Substitutions in a nanobody against a HypC/HybG/HupF family chaperone

The target is a HypC/HybG/HupF family hydrogenase formation chaperone from an unclassified Nocardia.

Target sequence: MCLGIPGRVLDILDGYHDQIALIDVSGEQRKVNIGLLGDDPARPGDWVIIHMGFVVEKTDEAGAAAVLDGLRLLQRGDQL

Starting nanobody, numbered sequentially along the chain: EVQLVESGGGLVQAGGSLRLSCVASGINANLDYAAWYRQPPGNERDWVATIAGSTTNYADSVKGRFTVSRDNAKNTLYLQMNSLEPEDTATYYCWDRNNKIWGQGTLVTVSS

Structure prediction before any mutation:
Amino acid sequence: MCLGIPGRVLDILDGYHDQIALIDVSGEQRKVNIGLLGDDPARPGDWVIIHMGFVVEKTDEAGAAAVLDGLRLLQRGDQL
Amino acid sequence: EVQLVESGGGLVQAGGSLRLSCVASGINANLDYAAWYRQPPGNERDWVATIAGSTTNYADSVKGRFTVSRDNAKNTLYLQMNSLEPEDTATYYCWDRNNKIWGQGTLVTVSS
Repeated sequence: MCLGIPGRVLDILDGYHDQIALIDVSGEQRKVNIGLLGDDPARPGDWVIIHMGFVVEKTDEAGAAAVLDGLRLLQRGDQL
Repeated sequence: EVQLVESGGGLVQAGGSLRLSCVASGINANLDYAAWYRQPPGNERDWVATIAGSTTNYADSVKGRFTVSRDNAKNTLYLQMNSLEPEDTATYYCWDRNNKIWGQGTLVTVSS
């Protein structure tokens, strides 16, 4: 949980054997590998957690917000 | 054998509007997951907008100006392009993700 960055899937890119998605990460669009998801592939609109250039799990909007809140807390020490 | 045919491209002045259409035909043709891409002259094909089920997503460069929509009864994907800028000049392609088929493209030229 505390090592991931949340993002939202925008599209699954052609030309990468369905292994690369375009994902919105805090307003920046990035190409991210989704191959670790296996039989549960990402789709446009999904919320995901990204670690070291890979999507490692799917989540929902609340889960993504919780991860962002955790990152914000770590960045500012013990402030909320 | 699904085929996609784009239409609606043309020459338009900056600030103008165009509506592109992409008609899907063939047995089992549908556009449940479809997208618009564009290829500016001399550049690679860039993602523009996606519609998948009820979800729509847009590239930052077109957000607020372009609207993707679908008419399932007509098997037609639309791209409404408003407030066009010269940087929008490109060949626009319809992409059917489920059948993995591209259309042949329609040229949009935006003059300054």

Every structure and every effect on binding described here is a computed prediction, not a measurement.

Problem 1. The binder's Ala35, in CDR1, grazes target Asp11. Its Asn57, in CDR2, hydrogen-bonds to target Arg8 and the backbone of Leu10, and rests against Leu10. What do A35G and N57H do together?

Solution. The pair ranks far worse, and the starting design remains the running best. No reliable complex emerges, and neither substitution can be singled out as the cause.

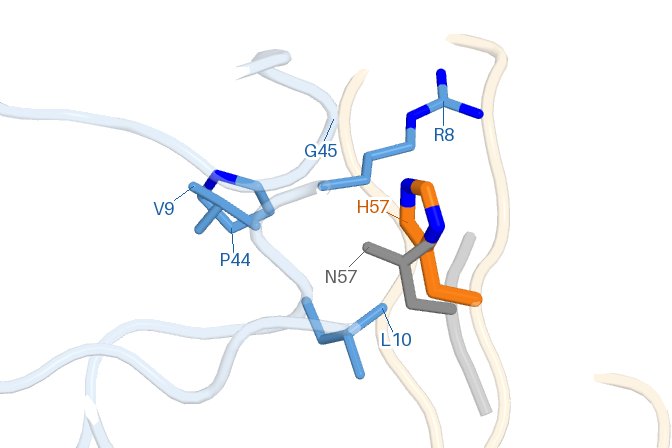
N57H near target Arg8, Leu10 and Pro44, with the old side chain gray, the new one orange and target residues blue. Only one of the repeated predictions is pictured each time, with dashes for its possible hydrogen bonds; the description keeps to bonds found in a majority of the models.

Problem 2. How does N57L alone fare, replacing the asparagine that bonds to target Arg8 and Leu10?

Solution. It is predicted to bind better and becomes the running best. Leu57 lies against target Arg8, Leu10, Pro44 and Gly45, a largely nonpolar patch that probably suits a hydrocarbon side chain. The binder's Thr50 leaves target Asp11 and takes over the bond to the Leu10 backbone. Binder Asp60 loses its bond to target Gln29 and sits near the like-charged Asp24.

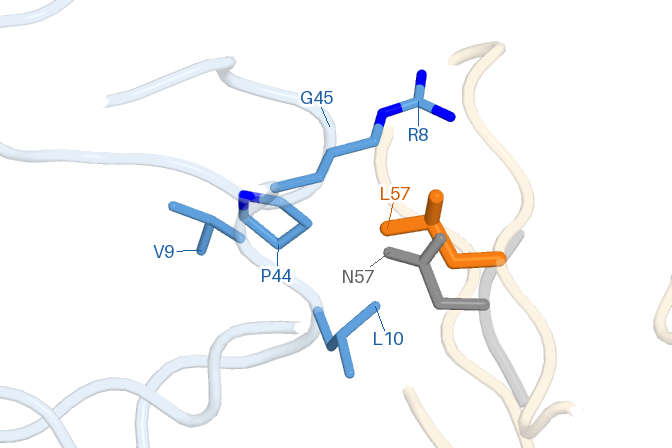
N57L beside target Arg8, Leu10, Pro44 and Gly45.

Problem 3. The binder's Ala35 lightly touches target Asp11, and Ala52 in CDR2 rests on target Pro44. What follows from A35S with A52E?

Solution. Predicted binding strengthens, and both substitutions join the running best. Ser35 hydrogen-bonds to Asp11, while Glu52 keeps the Pro44 contact and forms a salt bridge with target Arg43. Binder Tyr33 also gains contact with target Ile12. Each new side chain gives a charged target residue a partner, so either or both may help.

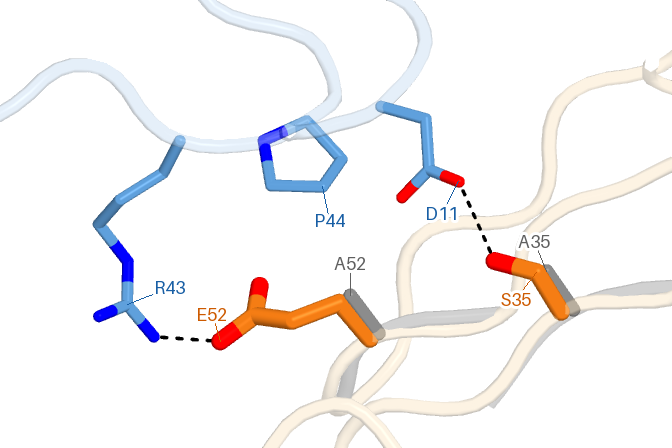
A52E and A35S with target Asp11, Arg43 and Pro44.

Problem 4. In CDR2, the binder's Thr50 bonds to the backbone of target Leu10 and contacts Pro44. What is the effect of T50I?

Solution. The variant is predicted to bind far worse and is dropped. Ile50 presses against target Asp11 and Pro44 but has no hydroxyl for the backbone bond. Binder Tyr33 and Leu57 also lose some packing, suggesting that the extra bulk disturbs its neighbors.

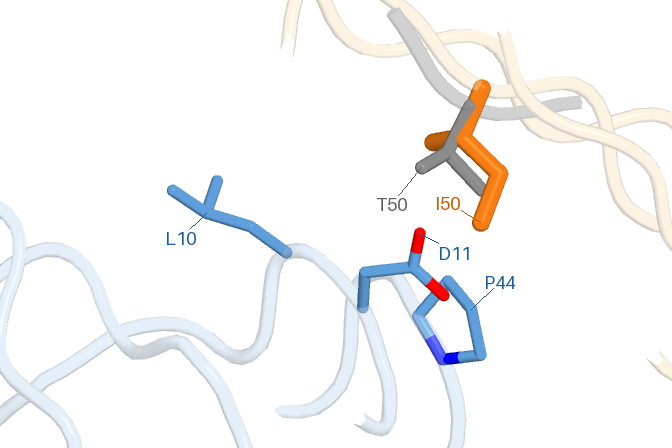
T50I among target Leu10, Asp11 and Pro44.

Problem 5. The binder's Ser35 hydrogen-bonds to target Asp11. How does S35K compare?

Solution. It ranks far worse, with no dependable pose, so serine stays. Lysine could in principle pair with aspartate, but it is probably too long for this site.

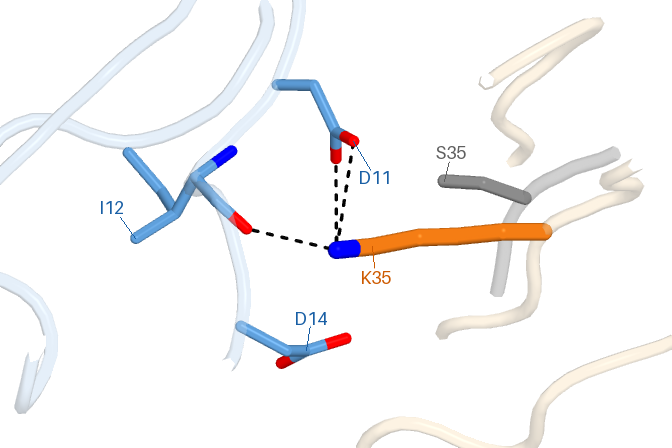
S35K near target Asp11, Ile12 and Asp14.

Problem 6. The binder's Ala59, in CDR2, brushes target Gln29. Arg97, in CDR3, lies against target Ile12 and forms a salt bridge with Asp18. What happens with A59Q and R97F?

Solution. Together they are predicted to be severely damaging, and neither is kept. The complex cannot be placed reliably. Phenylalanine cannot make the salt bridge, a plausible cause, although Gln59 may contribute too.

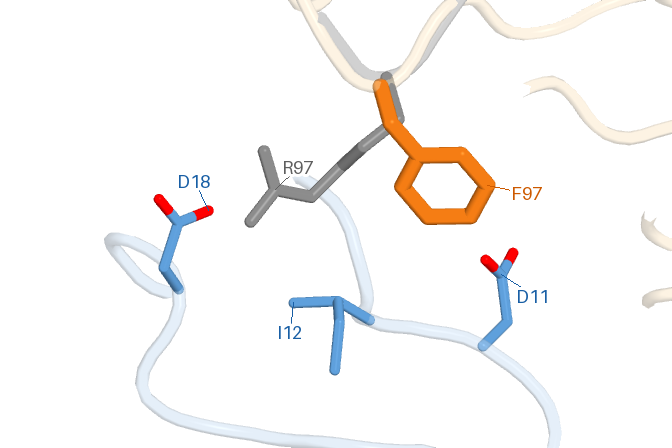
R97F, laid onto the earlier design's pose, with target Asp11, Ile12 and Asp18.

Problem 7. The binder's Thr55, in CDR2, only skims target Pro44 and Gly45, as Ala59 does Gln29. What do T55F and A59S bring?

Solution. Predicted binding falls sharply, leaving the running best unchanged. Phe55 settles on Pro44 and Gly45, and Ser59 still only skims Gln29. However, binder Tyr33 loses packing with target Asp11 and Ile12, and binder Trp47 with Asp11. The ring may shift the nanobody, but the two substitutions cannot be separated.

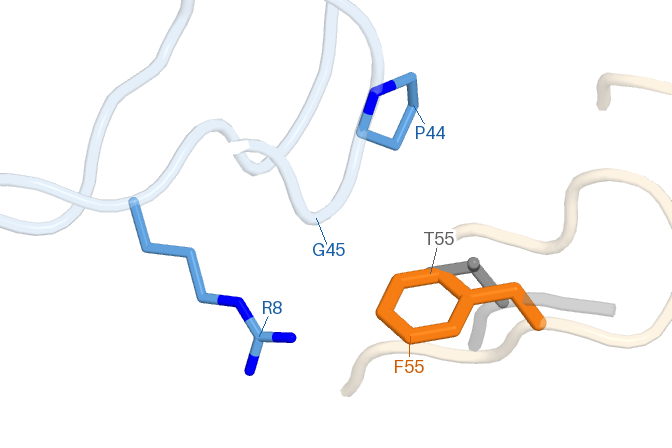
T55F beside target Arg8, Pro44 and Gly45.

Problem 8. The binder's Leu57 covers target Arg8, Leu10, Pro44 and Gly45. What does L57V do?

Solution. It is predicted to be tolerated, ranking about the same, and the running best keeps leucine. Val57 reaches only Leu10, while binder Thr50 gains a bond to target Asp11 and Glu52 packs against target Arg43. Those gains may compensate, or nonpolar contact with Leu10 may be what matters most.

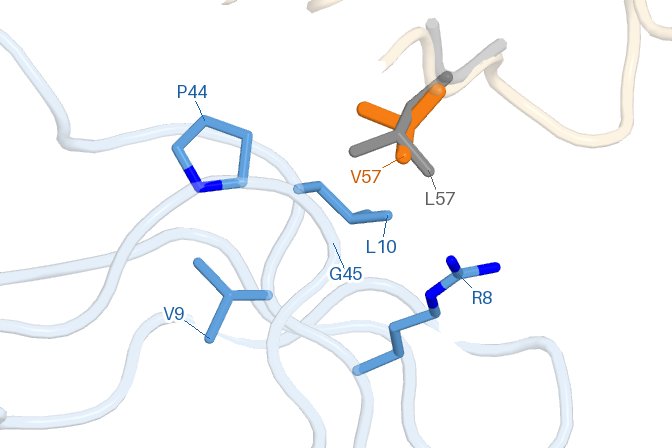
L57V with target Arg8, Leu10, Pro44 and Gly45.

Problem 9. What comes of S35Y, replacing the binder serine that bonds to target Asp11?

Solution. The design ranks far worse, yields no credible complex and is discarded. Tyrosine retains a hydroxyl but carries it on a large ring. As with lysine, lack of room is the likely explanation.

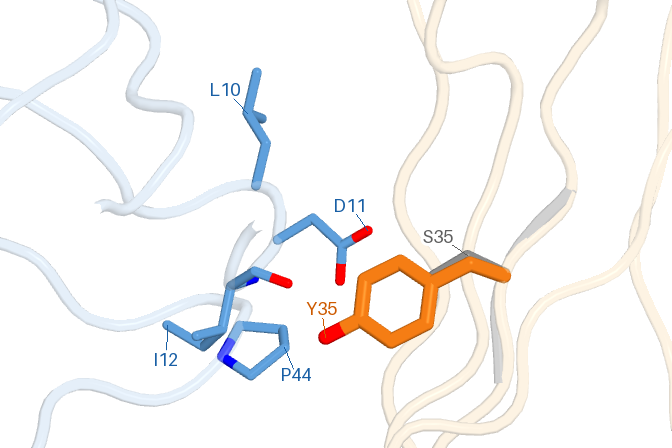
S35Y, laid onto the earlier design's pose, near target Leu10, Asp11, Ile12 and Pro44.

Problem 10. The binder's Arg97 contacts target Ile12 and pairs with Asp18. How does R97A fare?

Solution. It is predicted to weaken binding greatly, so arginine stays. No reliable pose is found. Alanine is unlikely to clash, which suggests that the arginine's charge, reach or both are needed.

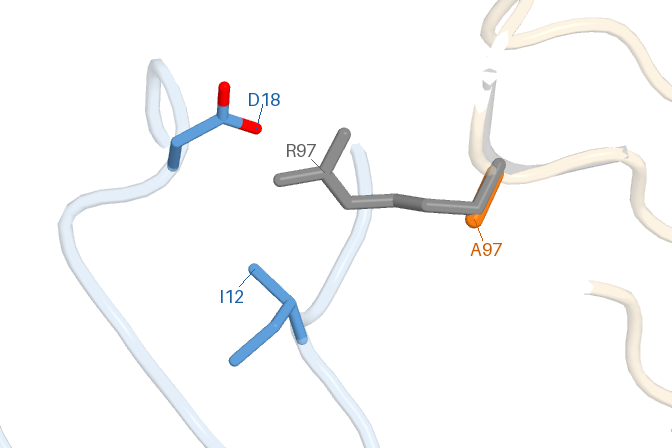
R97A, laid onto the earlier design's pose, with target Ile12 and Asp18.

Problem 11. The binder's Tyr33, in CDR1, bonds to target Asp11 and the Ile12 backbone, and lies against both residues and Pro44. Thr50 bonds to the target's Leu10 backbone and touches Pro44, while Trp95 in CDR3 rests on target Asp14. What do Y33T, T50S and W95Y do together?

Solution. They are predicted to boost binding, and all enter the running best. Thr33 merely grazes target Arg43, Ser50 keeps the backbone bond, and Tyr95 stays on Asp14. The binder's Arg97 switches its salt bridge from target Asp18 to Asp11. Binder Tyr37 now meets Asp11 too, and Glu52 packs against Arg43. Removing the ring at position 33 may open the way to Asp11, though no substitution can be credited alone.

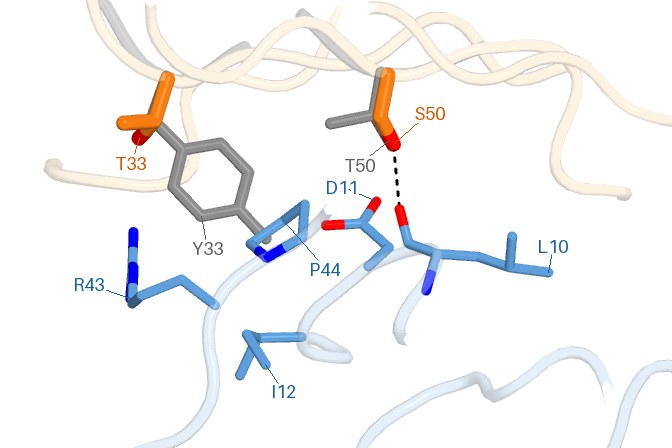
Y33T and T50S with target Leu10, Asp11, Ile12, Arg43 and Pro44.

Problem 12. The binder's Arg97 now pairs with target Asp11, lies against Ile12 and Pro44, and sits near the like-charged Arg43. What is the effect of R97Y?

Solution. This variant ranks far worse and is set aside, lacking a dependable pose. Tyrosine would remove any repulsion from Arg43, but the salt bridge apparently matters more.

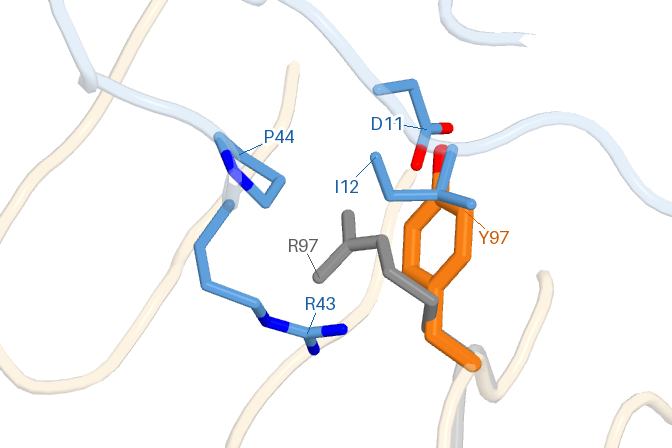
R97Y, laid onto the earlier design's pose, among target Asp11, Ile12, Arg43 and Pro44.

Problem 13. The binder's Thr55 makes only glancing contact with target Arg8 and Gly45. How does T55D compare?

Solution. It is predicted to diminish binding, and threonine is retained. Asp55 finds no lasting partner, even with Arg8 nearby, and binder Tyr37 loses its packing on target Asp11. The contacts do not clearly explain that more distant loss.

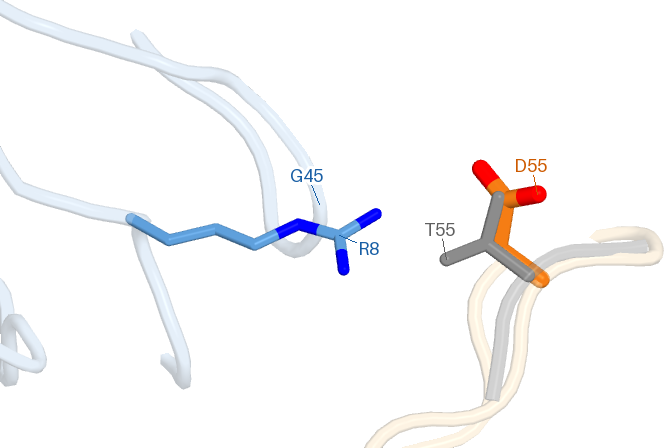
T55D near target Arg8 and Gly45.

Problem 14. What happens when R97L replaces the binder arginine that contacts target Asp11, Ile12 and Pro44?

Solution. Predicted binding is far worse, with no credible complex, and the running best stands. Leucine might suit Ile12 and Pro44, but it offers Asp11 no partner, again suggesting a need for positive charge.

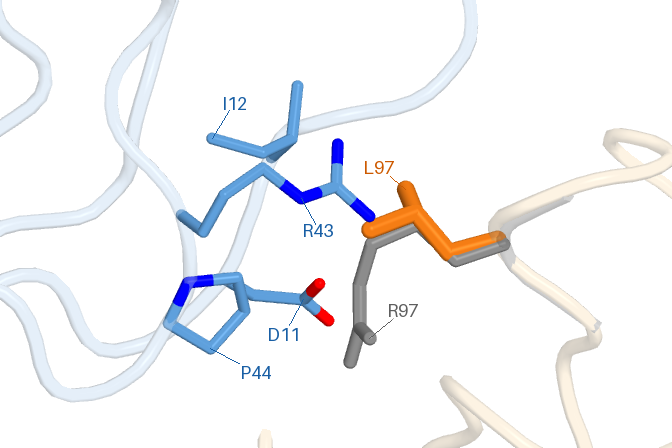
R97L, laid onto the earlier design's pose, with target Asp11, Ile12, Arg43 and Pro44.

Problem 15. The binder's Glu52 lies against target Arg43 and Pro44, forming a salt bridge with Arg43. What does E52A do?

Solution. The return to alanine ranks worse, so glutamate stays. Ala52 only brushes Pro44. Binder Tyr37 and Trp47 lose packing on target Asp11, and Arg97 loses its salt bridge there. This isolates a benefit of Glu52 in this design, perhaps because its hold on Arg43 steadies the wider interface.

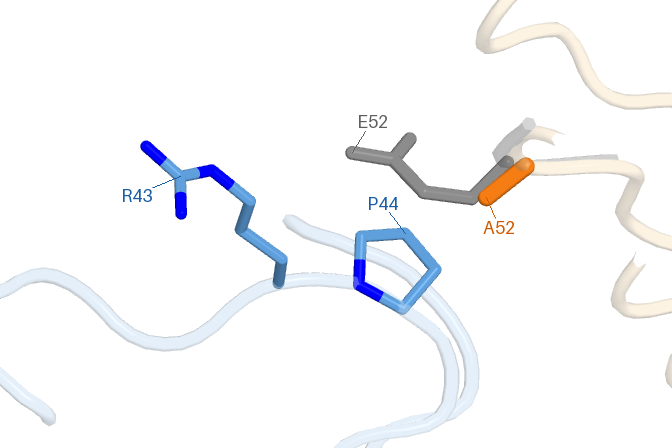
E52A beside target Arg43 and Pro44.

Problem 16. The binder's Leu57 rests on target Arg8, Leu10, Pro44 and Gly45, and Asn98 in CDR3 grazes target Arg43. How do L57E and N98Q fare?

Solution. The pair is predicted to be very damaging and is not carried forward. No reliable pose results. A charge on the largely nonpolar patch may be costly despite nearby Arg8, but an effect of Gln98 cannot be excluded.

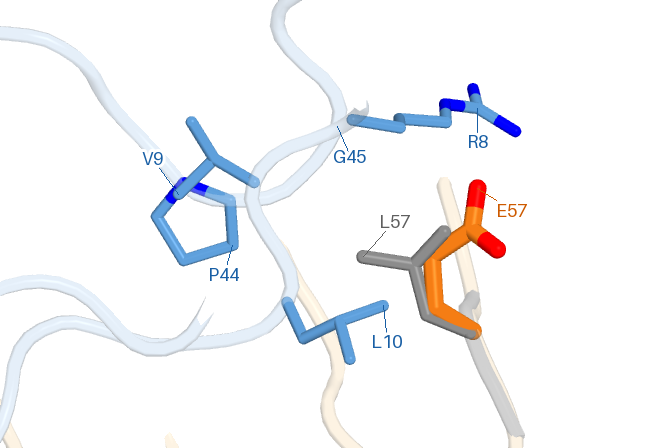
L57E, laid onto the earlier design's pose, near target Arg8, Leu10, Pro44 and Gly45.

Problem 17. The binder's Thr33 skims target Arg43, Ser35 bonds to target Asp11, and Arg97 pairs with Asp11 while touching Ile12 and Pro44. What follows from T33G, S35D and R97G?

Solution. The combination ranks far worse, gives no dependable complex and is dropped. Asp11 would lose its positive partner and face another negative charge, while the glycines may loosen the loops. Their separate effects are unknown.

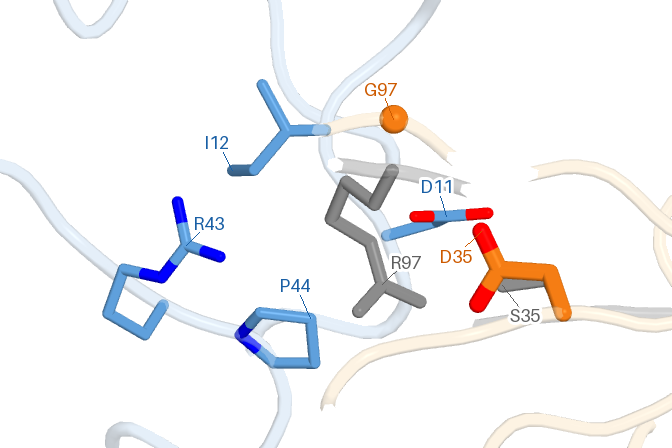
R97G and S35D, laid onto the earlier design's pose, with target Asp11, Ile12, Arg43 and Pro44.

The overall best is the design from trial 11, carrying Y33T, A35S, T50S, A52E, N57L and W95Y. It ranks far better than the start, and its interface is predicted with confidence.

Final sequence: EVQLVESGGGLVQAGGSLRLSCVASGINANLDTASWYRQPPGNERDWVASIEGSTTLYADSVKGRFTVSRDNAKNTLYLQMNSLEPEDTATYYCYDRNNKIWGQGTLVTVSS

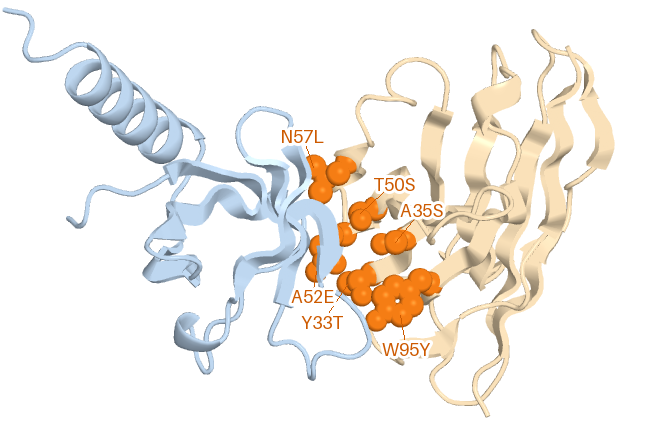
The whole final complex, with the target pale blue, the binder pale orange and side chains that differ from the start as orange spheres.

The predictions favor a binder built around the target's Leu10, Asp11 and Ile12 strand and its Arg43 and Pro44 loop. Asp11 is best served by a small hydrogen-bonding side chain at binder position 35 and arginine at 97, with framework Tyr37 adding a hydrogen bond. Leu10 favors a small hydroxyl-bearing residue at 50 for its backbone and leucine or valine at 57 for its side chain, while Arg43 favors glutamate at 52. Binder Trp47 covers target Leu10, Asp11 and Leu22, binder Tyr95 and Trp102 meet Asp14, and binder Lys100 pairs with Asp18, though none of these is tested alone.

The predictions disfavor long or bulky residues at 35, isoleucine at 50, aspartate at 55, alanine at 52 and every replacement tried for Arg97. Phenylalanine at 55 and histidine or glutamate at 57 also warrant caution, although they fare badly only in trials that change another position too.